Scientist: The target is a putative phage protein of the HK97 gp10 family, from Lancefieldella rimae.

Target sequence: MSIDVTLDADDFTAKLTDLQELRVDTAIKRTVNEVAEDLRNITPRRTGELVGSIRQSVSKSEGEVGFTSEYAPHVEYGHRQNVGQYVPKLGKRLKAPFVEGQHFFSREMEATRRVLKKRIQDLLREGGM

Starting minibinder: MALLRPNPARGPLWLRIPSFGDDDEEALRVAREFLRMFGDDMSGRQRAASEAKIRRLERRVARARQ

Predicted complex (target, then binder):
Amino acid sequence: MSIDVTLDADDFTAKLTDLQELRVDTAIKRTVNEVAEDLRNITPRRTGELVGSIRQSVSKSEGEVGFTSEYAPHVEYGHRQNVGQYVPKLGKRLKAPFVEGQHFFSREMEATRRVLKKRIQDLLREGGM
Amino acid sequence: MALLRPNPARGPLWLRIPSFGDDDEEALRVAREFLRMFGDDMSGRQRAASEAKIRRLERRVARARQ
């Protein structure tokens, strides 16, 4: 067996991306933390269950954030209600069979997509100068 | 943006952002998508490095599947 001490150019070149990937991974993790904080601020409040159900996780392979409450889809997408039911707090009877969704999560996702894309573009342009 | 995905395994209001990580198959998917999405923002050196990383990951994935 012979040992060639000359490094393969592809292997050396591939290792140079490790620093850039670390910067991208850091931006991703920062973004997950920011989404969790934004959701705490924008999530509609009733009993606190929805806000209290926000969970996040950051690992080597991914970041996650979301809601564990069964009520989250109803608030996001809307829900049915009983037409004619009197609601003392409102002082009137409900007239619509469907309460429109607030779409707070989808708005956050769209904003996050734009911010993350710009962060990564900026990272690449700074690194390539 | 493919890097920012829903996570249906967790539920309808879950966001997942995968990273390059230690899992070679996921890292390969992420690296390919990254090059596709941001290749035009890369210098020639950055693009060559990204392509070299993808070739390396492809070899590792092929070996693991044997």
């Amino acid at each position: 067996m012979s040992i060639d001490v000359t490094l393969d150019a592809d292997d050396f070149t591939a290792k140079l991306t490790d620093l850039q990937e670390l910067r991208v991974d850091t931006a991703i993790k920062r973004t997950v933390n920011e989404v969790a904080e934004d959701l705490r601020n924008i999530t509609p409040r009733r009993t606190g269950e929805l806000v209290g159900s926000i969970r996040q996780s950051v690992s080597k392979s991914e970041g996650e954030v979301g809601f564990t409450s069964e009520y989250a889809p109803h608030v996001e997408y809307g829900h049915r209600q009983n037409v004619g039911q009197y609601v003392p707090k409102l002082g009137k009877r409900l007239k619509a069979p469907f309460v429109e969704g607030q779409h707070f999560f989808s708005r956050e996702m769209e904003a996050t997509r734009r911010v993350l894309k710009k962060r990564i573009q900026d990272l690449l342009r700074e690194g390539g100068m | 943006m493919a890097l920012l995905r829903p996570n249906p395994a967790r539920g309808p209001l879950w966001l997942r952002i995968p990273s390059f990580g230690d899992d070679d198959e996921e890292a390969l998917r992420v690296a390919r998508e990254f090059l596709r999405m941001f290749g035009d923002d890369m210098s020639g050196r950055q693009r060559a490095a990204s392509e070299a990383k993808i070739r390396r990951l492809e070899r590792r994935v092929a070996r693991a599947r044997q």

Colleague: The structures and the effects on binding all come from computational predictions, not from measurements.

Scientist: The first step mutates the binder with Leu13→Gly, Trp14→Ala, Phe38→Leu and Asp41→Val. Leu13 and Trp14 sit around target Phe67, Phe38 rests on the target helix at Ile120, and Asp41 pairs with target Arg125. What happens?

Colleague: Predicted binding is far weaker, and no reliable pose emerges. Trimming side chains at two patches probably removes too much packing, though no single mutation can be blamed.

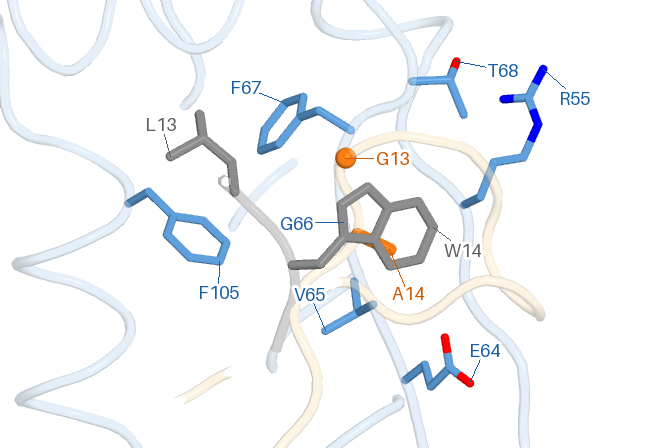
Leu13→Gly and Trp14→Ala overlaid on the baseline pose near target Val65 and Phe67, with old side chains gray, new ones orange and target residues blue. Throughout, dashed lines are the polar contacts of just the one model drawn; the discussion ignores those that don't recur across predictions.

Scientist: What about Phe20→Ile with Gln46→Phe? The binder's loop residue Phe20 touches target Glu21, Val24 and Asp25, while Gln46, in its second helix, hydrogen-bonds to the backbone of target Leu124.

Colleague: The pair is predicted to be damaging. Phe46 reaches target Thr17, Gln20 and Leu124, but Ile20 keeps only Glu21. The loop's loss may outweigh the new packing.

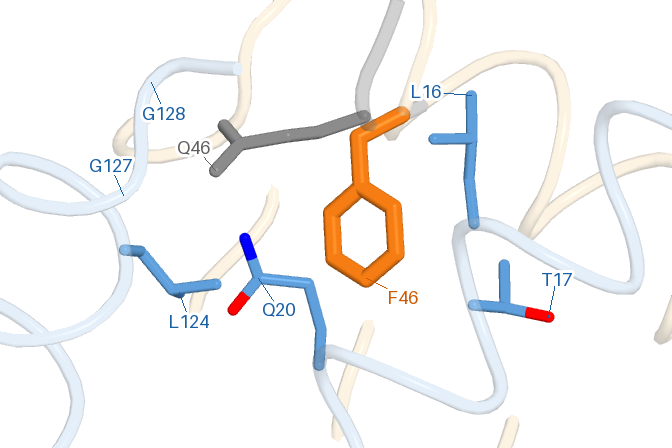
Gln46→Phe beside target Thr17, Gln20 and Leu124.

Scientist: Ala31, in the binder's first helix, has no steady target contact. What does Ala31→Arg do?

Colleague: It is predicted to be tolerated, without a gain, so the baseline stays. Arg31 forms a salt bridge with target Glu21, but losses elsewhere, including binder Asp22's bridge to target Lys60, may offset it.

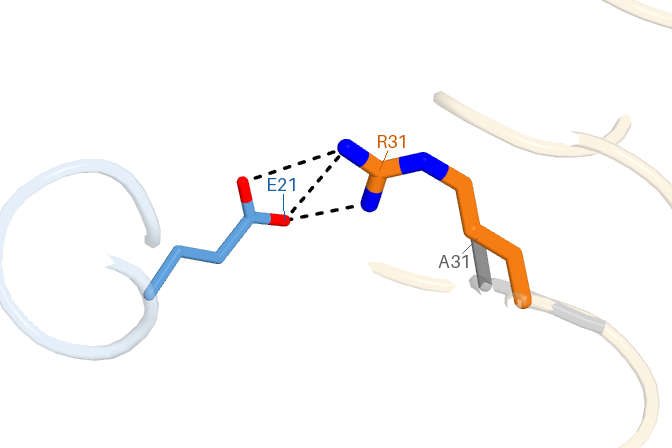
Ala31→Arg with target Glu21.

Scientist: On the same helix, Phe34 lies against target Val24, Ile120 and Leu124. How does Phe34→Gln fare?

Colleague: Predicted binding is much weaker, and the binder cannot be placed with confidence. Those three target side chains are hydrophobic, so a polar amide is probably a poor substitute for the ring covering them.

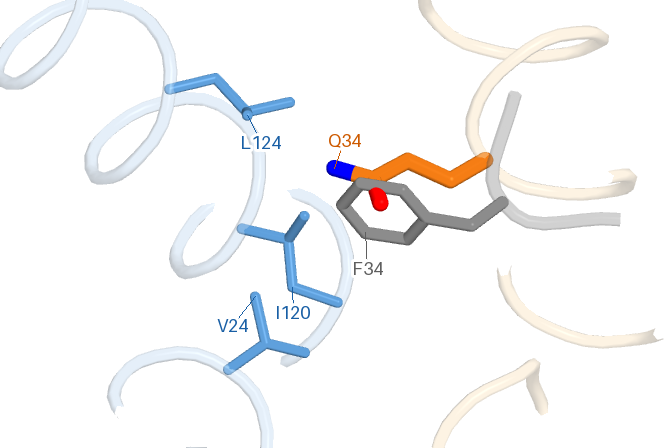
Phe34→Gln overlaid on the baseline pose near target Val24, Ile120 and Leu124.

Scientist: And Met37→Glu, a turn further along, where the methionine makes no lasting contact?

Colleague: That is predicted to be advantageous, and it enters the baseline. Glu37 has no steady partner either, so direct contacts don't explain the gain. Target Lys117 is nearby, which makes longer-range charge attraction a possibility.

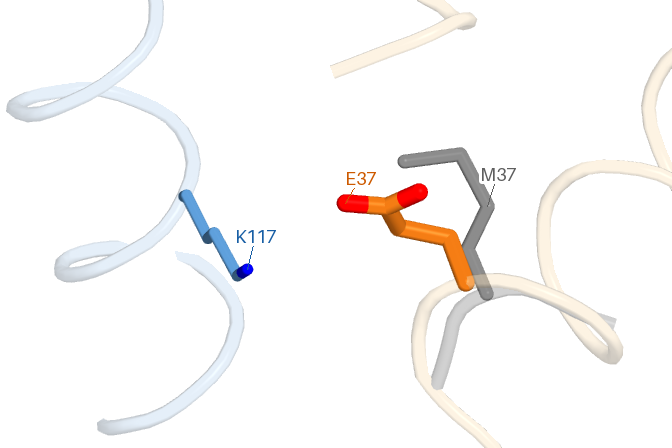
Met37→Glu with target Lys117.

Scientist: With Glu37 in place, what about Gln46→Phe alone, replacing the side chain that hydrogen-bonds to target Leu124?

Colleague: Predicted binding is about the same, and the mutation is not kept. The ring touches target Leu16, Thr17, Gln20, Leu124 and Met129, so broader packing may just repay the lost hydrogen bond.

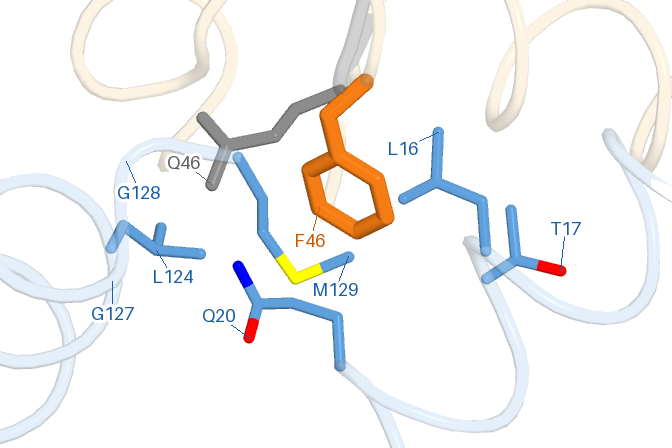
Gln46→Phe among target Leu16, Thr17, Gln20, Leu124 and Met129.

Scientist: Suppose Phe20→Ile comes with Ala31→Arg. Here Phe20 leans on target Glu21 and Val24, and Ala31 has no regular partner.

Colleague: Predicted binding is weaker. Arg31 again bridges to target Glu21, but Ile20 only grazes the target. The bridge apparently cannot make up for a loosely seated loop.

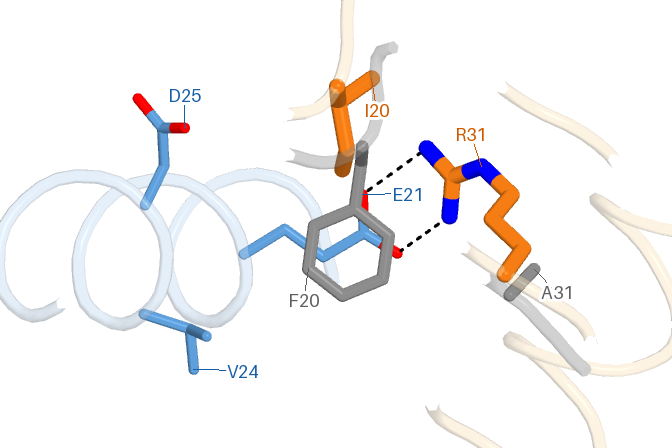
Phe20→Ile and Ala31→Arg near target Glu21, Val24 and Asp25.

Scientist: Binder Phe38 spans target Lys117, Ile120, Gln121 and Leu124. What does Phe38→Leu do by itself?

Colleague: It is predicted to be damaging. Leucine keeps Lys117 and Ile120 but loses Gln121 and Leu124. Although still hydrophobic, it seems too small to cover successive turns of the target helix.

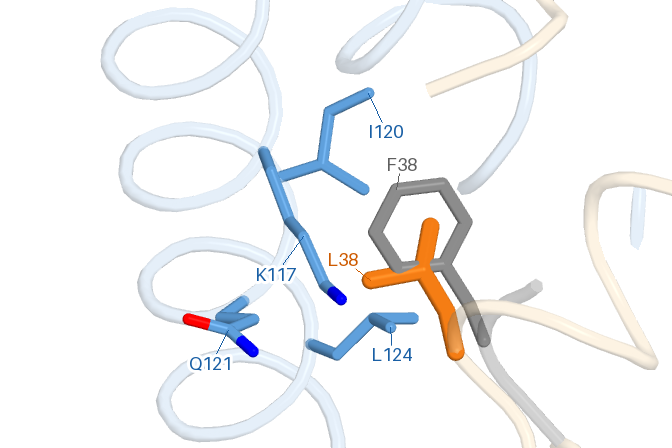
Phe38→Leu against target Lys117, Ile120, Gln121 and Leu124.

Scientist: What about Arg29→Glu, reversing a charge in the binder's first helix where there is no stable target contact?

Colleague: The reversal is predicted to be tolerated, with no real change, and the baseline keeps arginine. Glu29 also stays clear of the target, which probably explains the indifference.

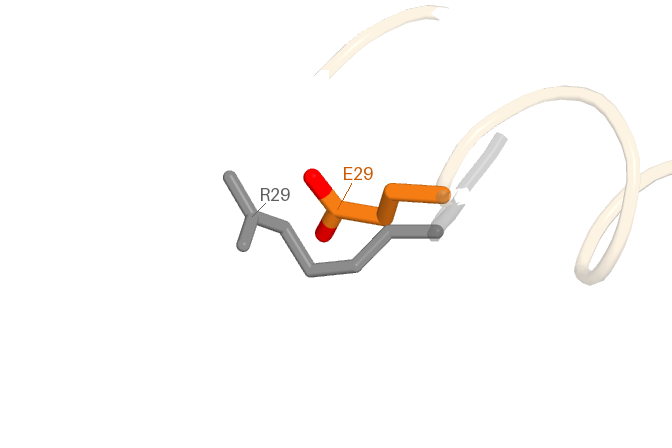
Arg29→Glu, with no target residue close enough to draw.

Scientist: The next step pairs Arg10→Lys with Phe20→Ile. Arg10, in a binder loop, forms a salt bridge with target Glu64, and Phe20 touches target Glu21 and Val24.

Colleague: Together they give weaker predicted binding. Lys10 preserves the bridge, whereas Ile20 loses Val24, making position 20 the likelier cause. Some contacts with target Phe105, Met109 and Arg113 also disappear.

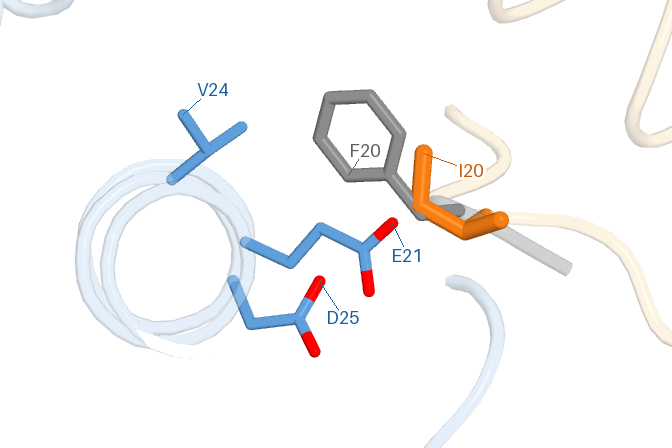
Phe20→Ile near target Glu21, Val24 and Asp25.

Scientist: Now take Leu13→Ser, Arg16→Asn, Met42→Asp and Ala49→Ile. On the target, Leu13 nestles among Phe67, Tyr77 and Phe105, Arg16 pairs with Glu62, Met42 touches Leu124, and Ala49 brushes Thr13 and Thr17.

Colleague: This set is predicted to be severely damaging, leaving no dependable pose. Putting polar groups against hydrophobic surfaces and removing a charge pair could both contribute, but their effects can't be separated.

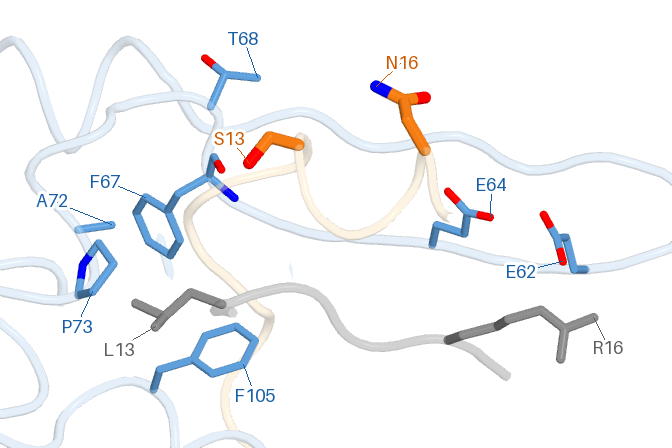
Leu13→Ser and Arg16→Asn overlaid on the baseline pose near target Glu62, Phe67 and Phe105.

Scientist: How about Arg10→Glu, Phe20→Tyr, Phe38→Gly and Arg59→Lys? The first three binder positions contact target Glu64, Val24 and the Ile120 patch respectively, while Arg59 has no steady partner.

Colleague: Predicted binding is far weaker, again without a trustworthy pose. Plausibly, Glu10 repels target Glu64, while glycine removes the ring's packing and destabilizes the binder helix.

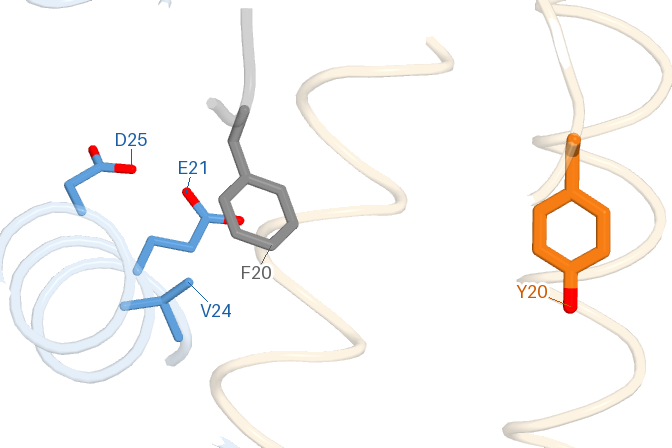
Phe20→Tyr overlaid on the baseline pose near target Glu21, Val24 and Asp25.

Scientist: And Arg10→Asp with Ala52→Lys? Arg10 bridges to target Glu64, and Ala52, in the binder's second helix, just skims target Thr13.

Colleague: The predicted damage is large. Lys52 gains a salt bridge with target Asp10, but the binder's own Asp10 has no steady contact, and binder Trp14 loses its hydrogen bond to target Phe67. An acid facing target Glu64 may unsettle this region.

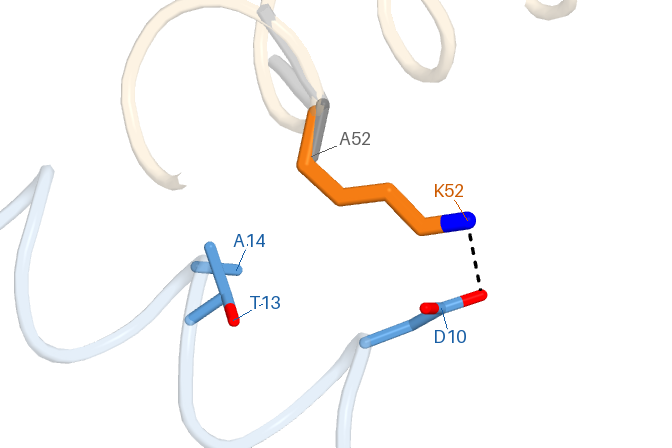
Ala52→Lys near target Asp10, Thr13 and Ala14.

Scientist: What does Phe20→Ile do alone, replacing the ring that rests on target Glu21 and Val24?

Colleague: It weakens predicted binding. Ile20 holds Glu21 but not Val24, suggesting that the shorter, branched side chain fits less well in this baseline. That supports its part in the earlier weaker pairs.

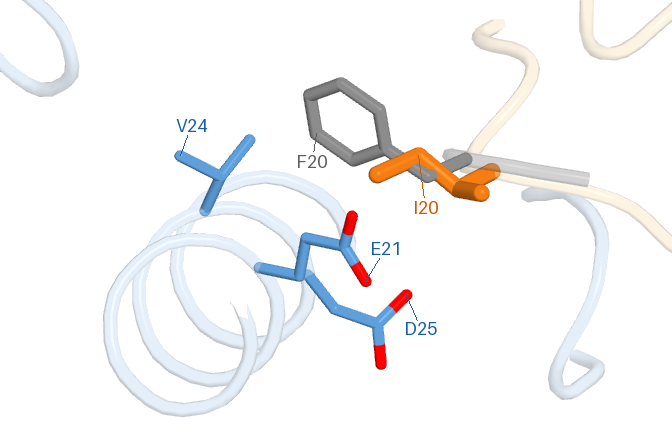
Phe20→Ile beside target Glu21, Val24 and Asp25.

Scientist: What if Ala31→Arg and Gln46→Phe come together? Ala31 still lacks a partner, and Gln46 touches and hydrogen-bonds to target Leu124.

Colleague: Predicted binding is stronger, and both join Glu37 in the baseline. Arg31 bridges to target Glu21, while Phe46 lies across target Thr17, Gln20 and Leu124. Each was merely tolerated alone, so two small benefits may be adding up.

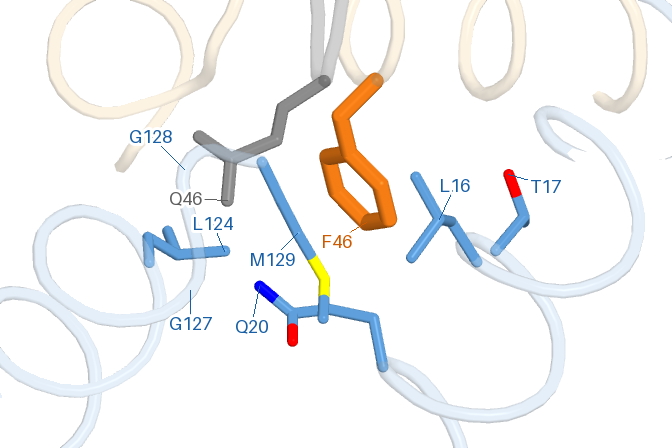
Gln46→Phe near target Thr17, Gln20 and Leu124.

Scientist: Consider Arg5→Lys, Leu15→Glu, Arg16→Ile and Phe20→Met. Arg5 grazes target Met109 and Arg113. In the binder's strand, Leu15 contacts target Val65, Phe105 and Met109, and Arg16 pairs with target Glu62. Phe20 still meets target Glu21 and Val24.

Colleague: The combination is predicted to be very damaging. Glu15 keeps the backbone hydrogen bond to Val65 and bridges to Arg113, but a charge in such hydrophobic surroundings is probably costly. Ile16 also loses the salt bridge, and Met20 hardly reaches the target.

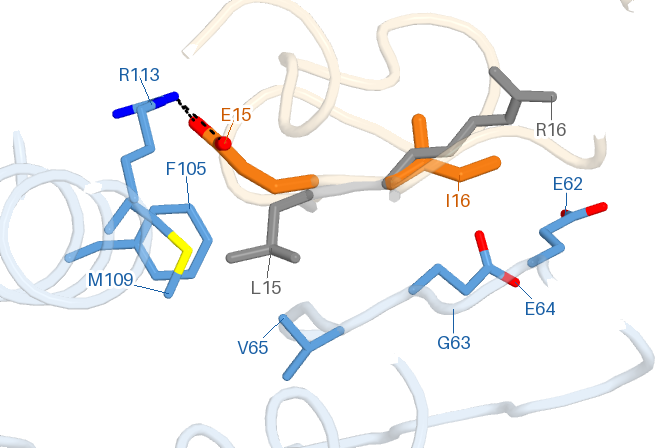
Leu15→Glu and Arg16→Ile near target Glu62, Val65, Phe105, Met109 and Arg113.

Scientist: What of Ala2→Lys and Ala48→Arg, at binder positions without steady target contacts?

Colleague: Predicted binding is weaker. Neither new side chain engages the target, and the contacts offer no clear explanation.

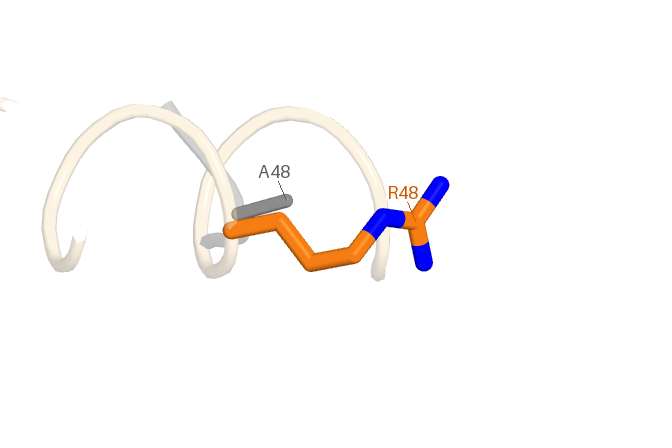
Ala48→Arg, with no target residue close enough to draw.

Scientist: Back in the binder's strand, what about Trp14→Leu and Arg16→Leu? Trp14 covers target Arg55 and Glu64 through Phe67, hydrogen-bonding to Phe67's backbone, and Arg16 bridges to target Glu62.

Colleague: Predicted binding becomes much weaker. Both leucines still touch the target strand, but the hydrogen bond, the salt bridge and position 14's contacts with Arg55 and Val65 are gone. Hydrophobicity alone seems insufficient on this polar face.

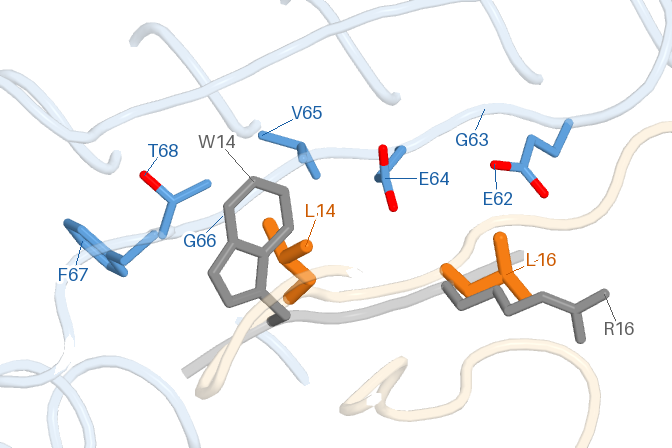
Trp14→Leu and Arg16→Leu along target Glu62 through Thr68.

Scientist: And Arg10→Lys, Phe20→Ile, Arg29→Glu and Lys53→Arg? Arg10 pairs with target Glu64, Phe20 touches target Glu21 and Val24, Arg29 has no partner, and Lys53, in the second helix, bridges to target Asp18 and Glu21.

Colleague: This step is predicted to be advantageous, and all four are kept. Arg53 retains both bridges, touches target Thr17 and hydrogen-bonds to the backbone of target Ala14. Lys10 keeps its bridge. Ile20 now reaches Val24, and its backbone hydrogen-bonds to target Asp25, so its fit seems to depend on context. Arginine's extra hydrogen-bonding capacity may help, but no variant isolates Lys53→Arg.

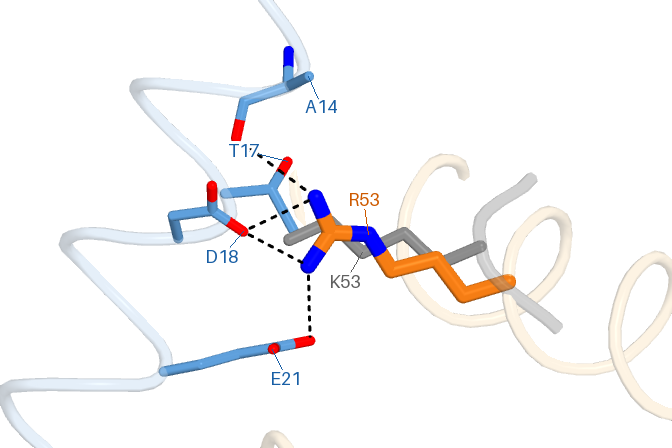
Lys53→Arg with target Ala14, Thr17, Asp18 and Glu21.

Scientist: Which design is best overall?

Colleague: That last one, with far stronger predicted binding than the start and a confidently modelled interface. It carries Arg10→Lys, Phe20→Ile, Arg29→Glu, Ala31→Arg, Met37→Glu, Gln46→Phe and Lys53→Arg, and its Glu37 now forms a salt bridge with target Lys117.

Final sequence: MALLRPNPAKGPLWLRIPSIGDDDEEALEVRREFLREFGDDMSGRFRAASEARIRRLERRVARARQ

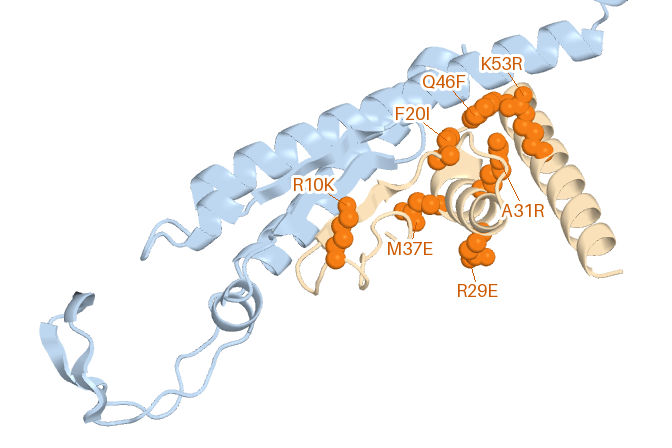
The final complex, with the target pale blue, the binder pale orange and side chains that differ from the start as orange spheres.

Scientist: So what does this target want from a binder?

Colleague: The predictions favor a binder strand that pairs backbone to backbone with target Gly63, Val65 and Phe67. Hydrophobic Leu13, Leu15 and Ile17 supply the binder's packing, Trp14 adds a broad ring and a hydrogen bond, and positive residues at 10 and 16 meet target Glu64 and Glu62.

They also favor aromatic rings at binder positions 34 and 38, over the target's Ile120 patch. Around that core, they prefer Arg31 together with Phe46, a positive residue at 53 facing target Asp18 and Glu21, and acids at 37 and 41 facing target Lys117 and Arg125.

They disfavor shrinking the hydrophobic anchors or making them polar, and designs with an acid at binder position 10 fare badly, though much of this evidence comes from combined mutations. Phenylalanine is the safer choice at 20, where isoleucine is favored only within the final combination. A new salt bridge alone does not ensure stronger predicted binding, especially when existing packing is lost.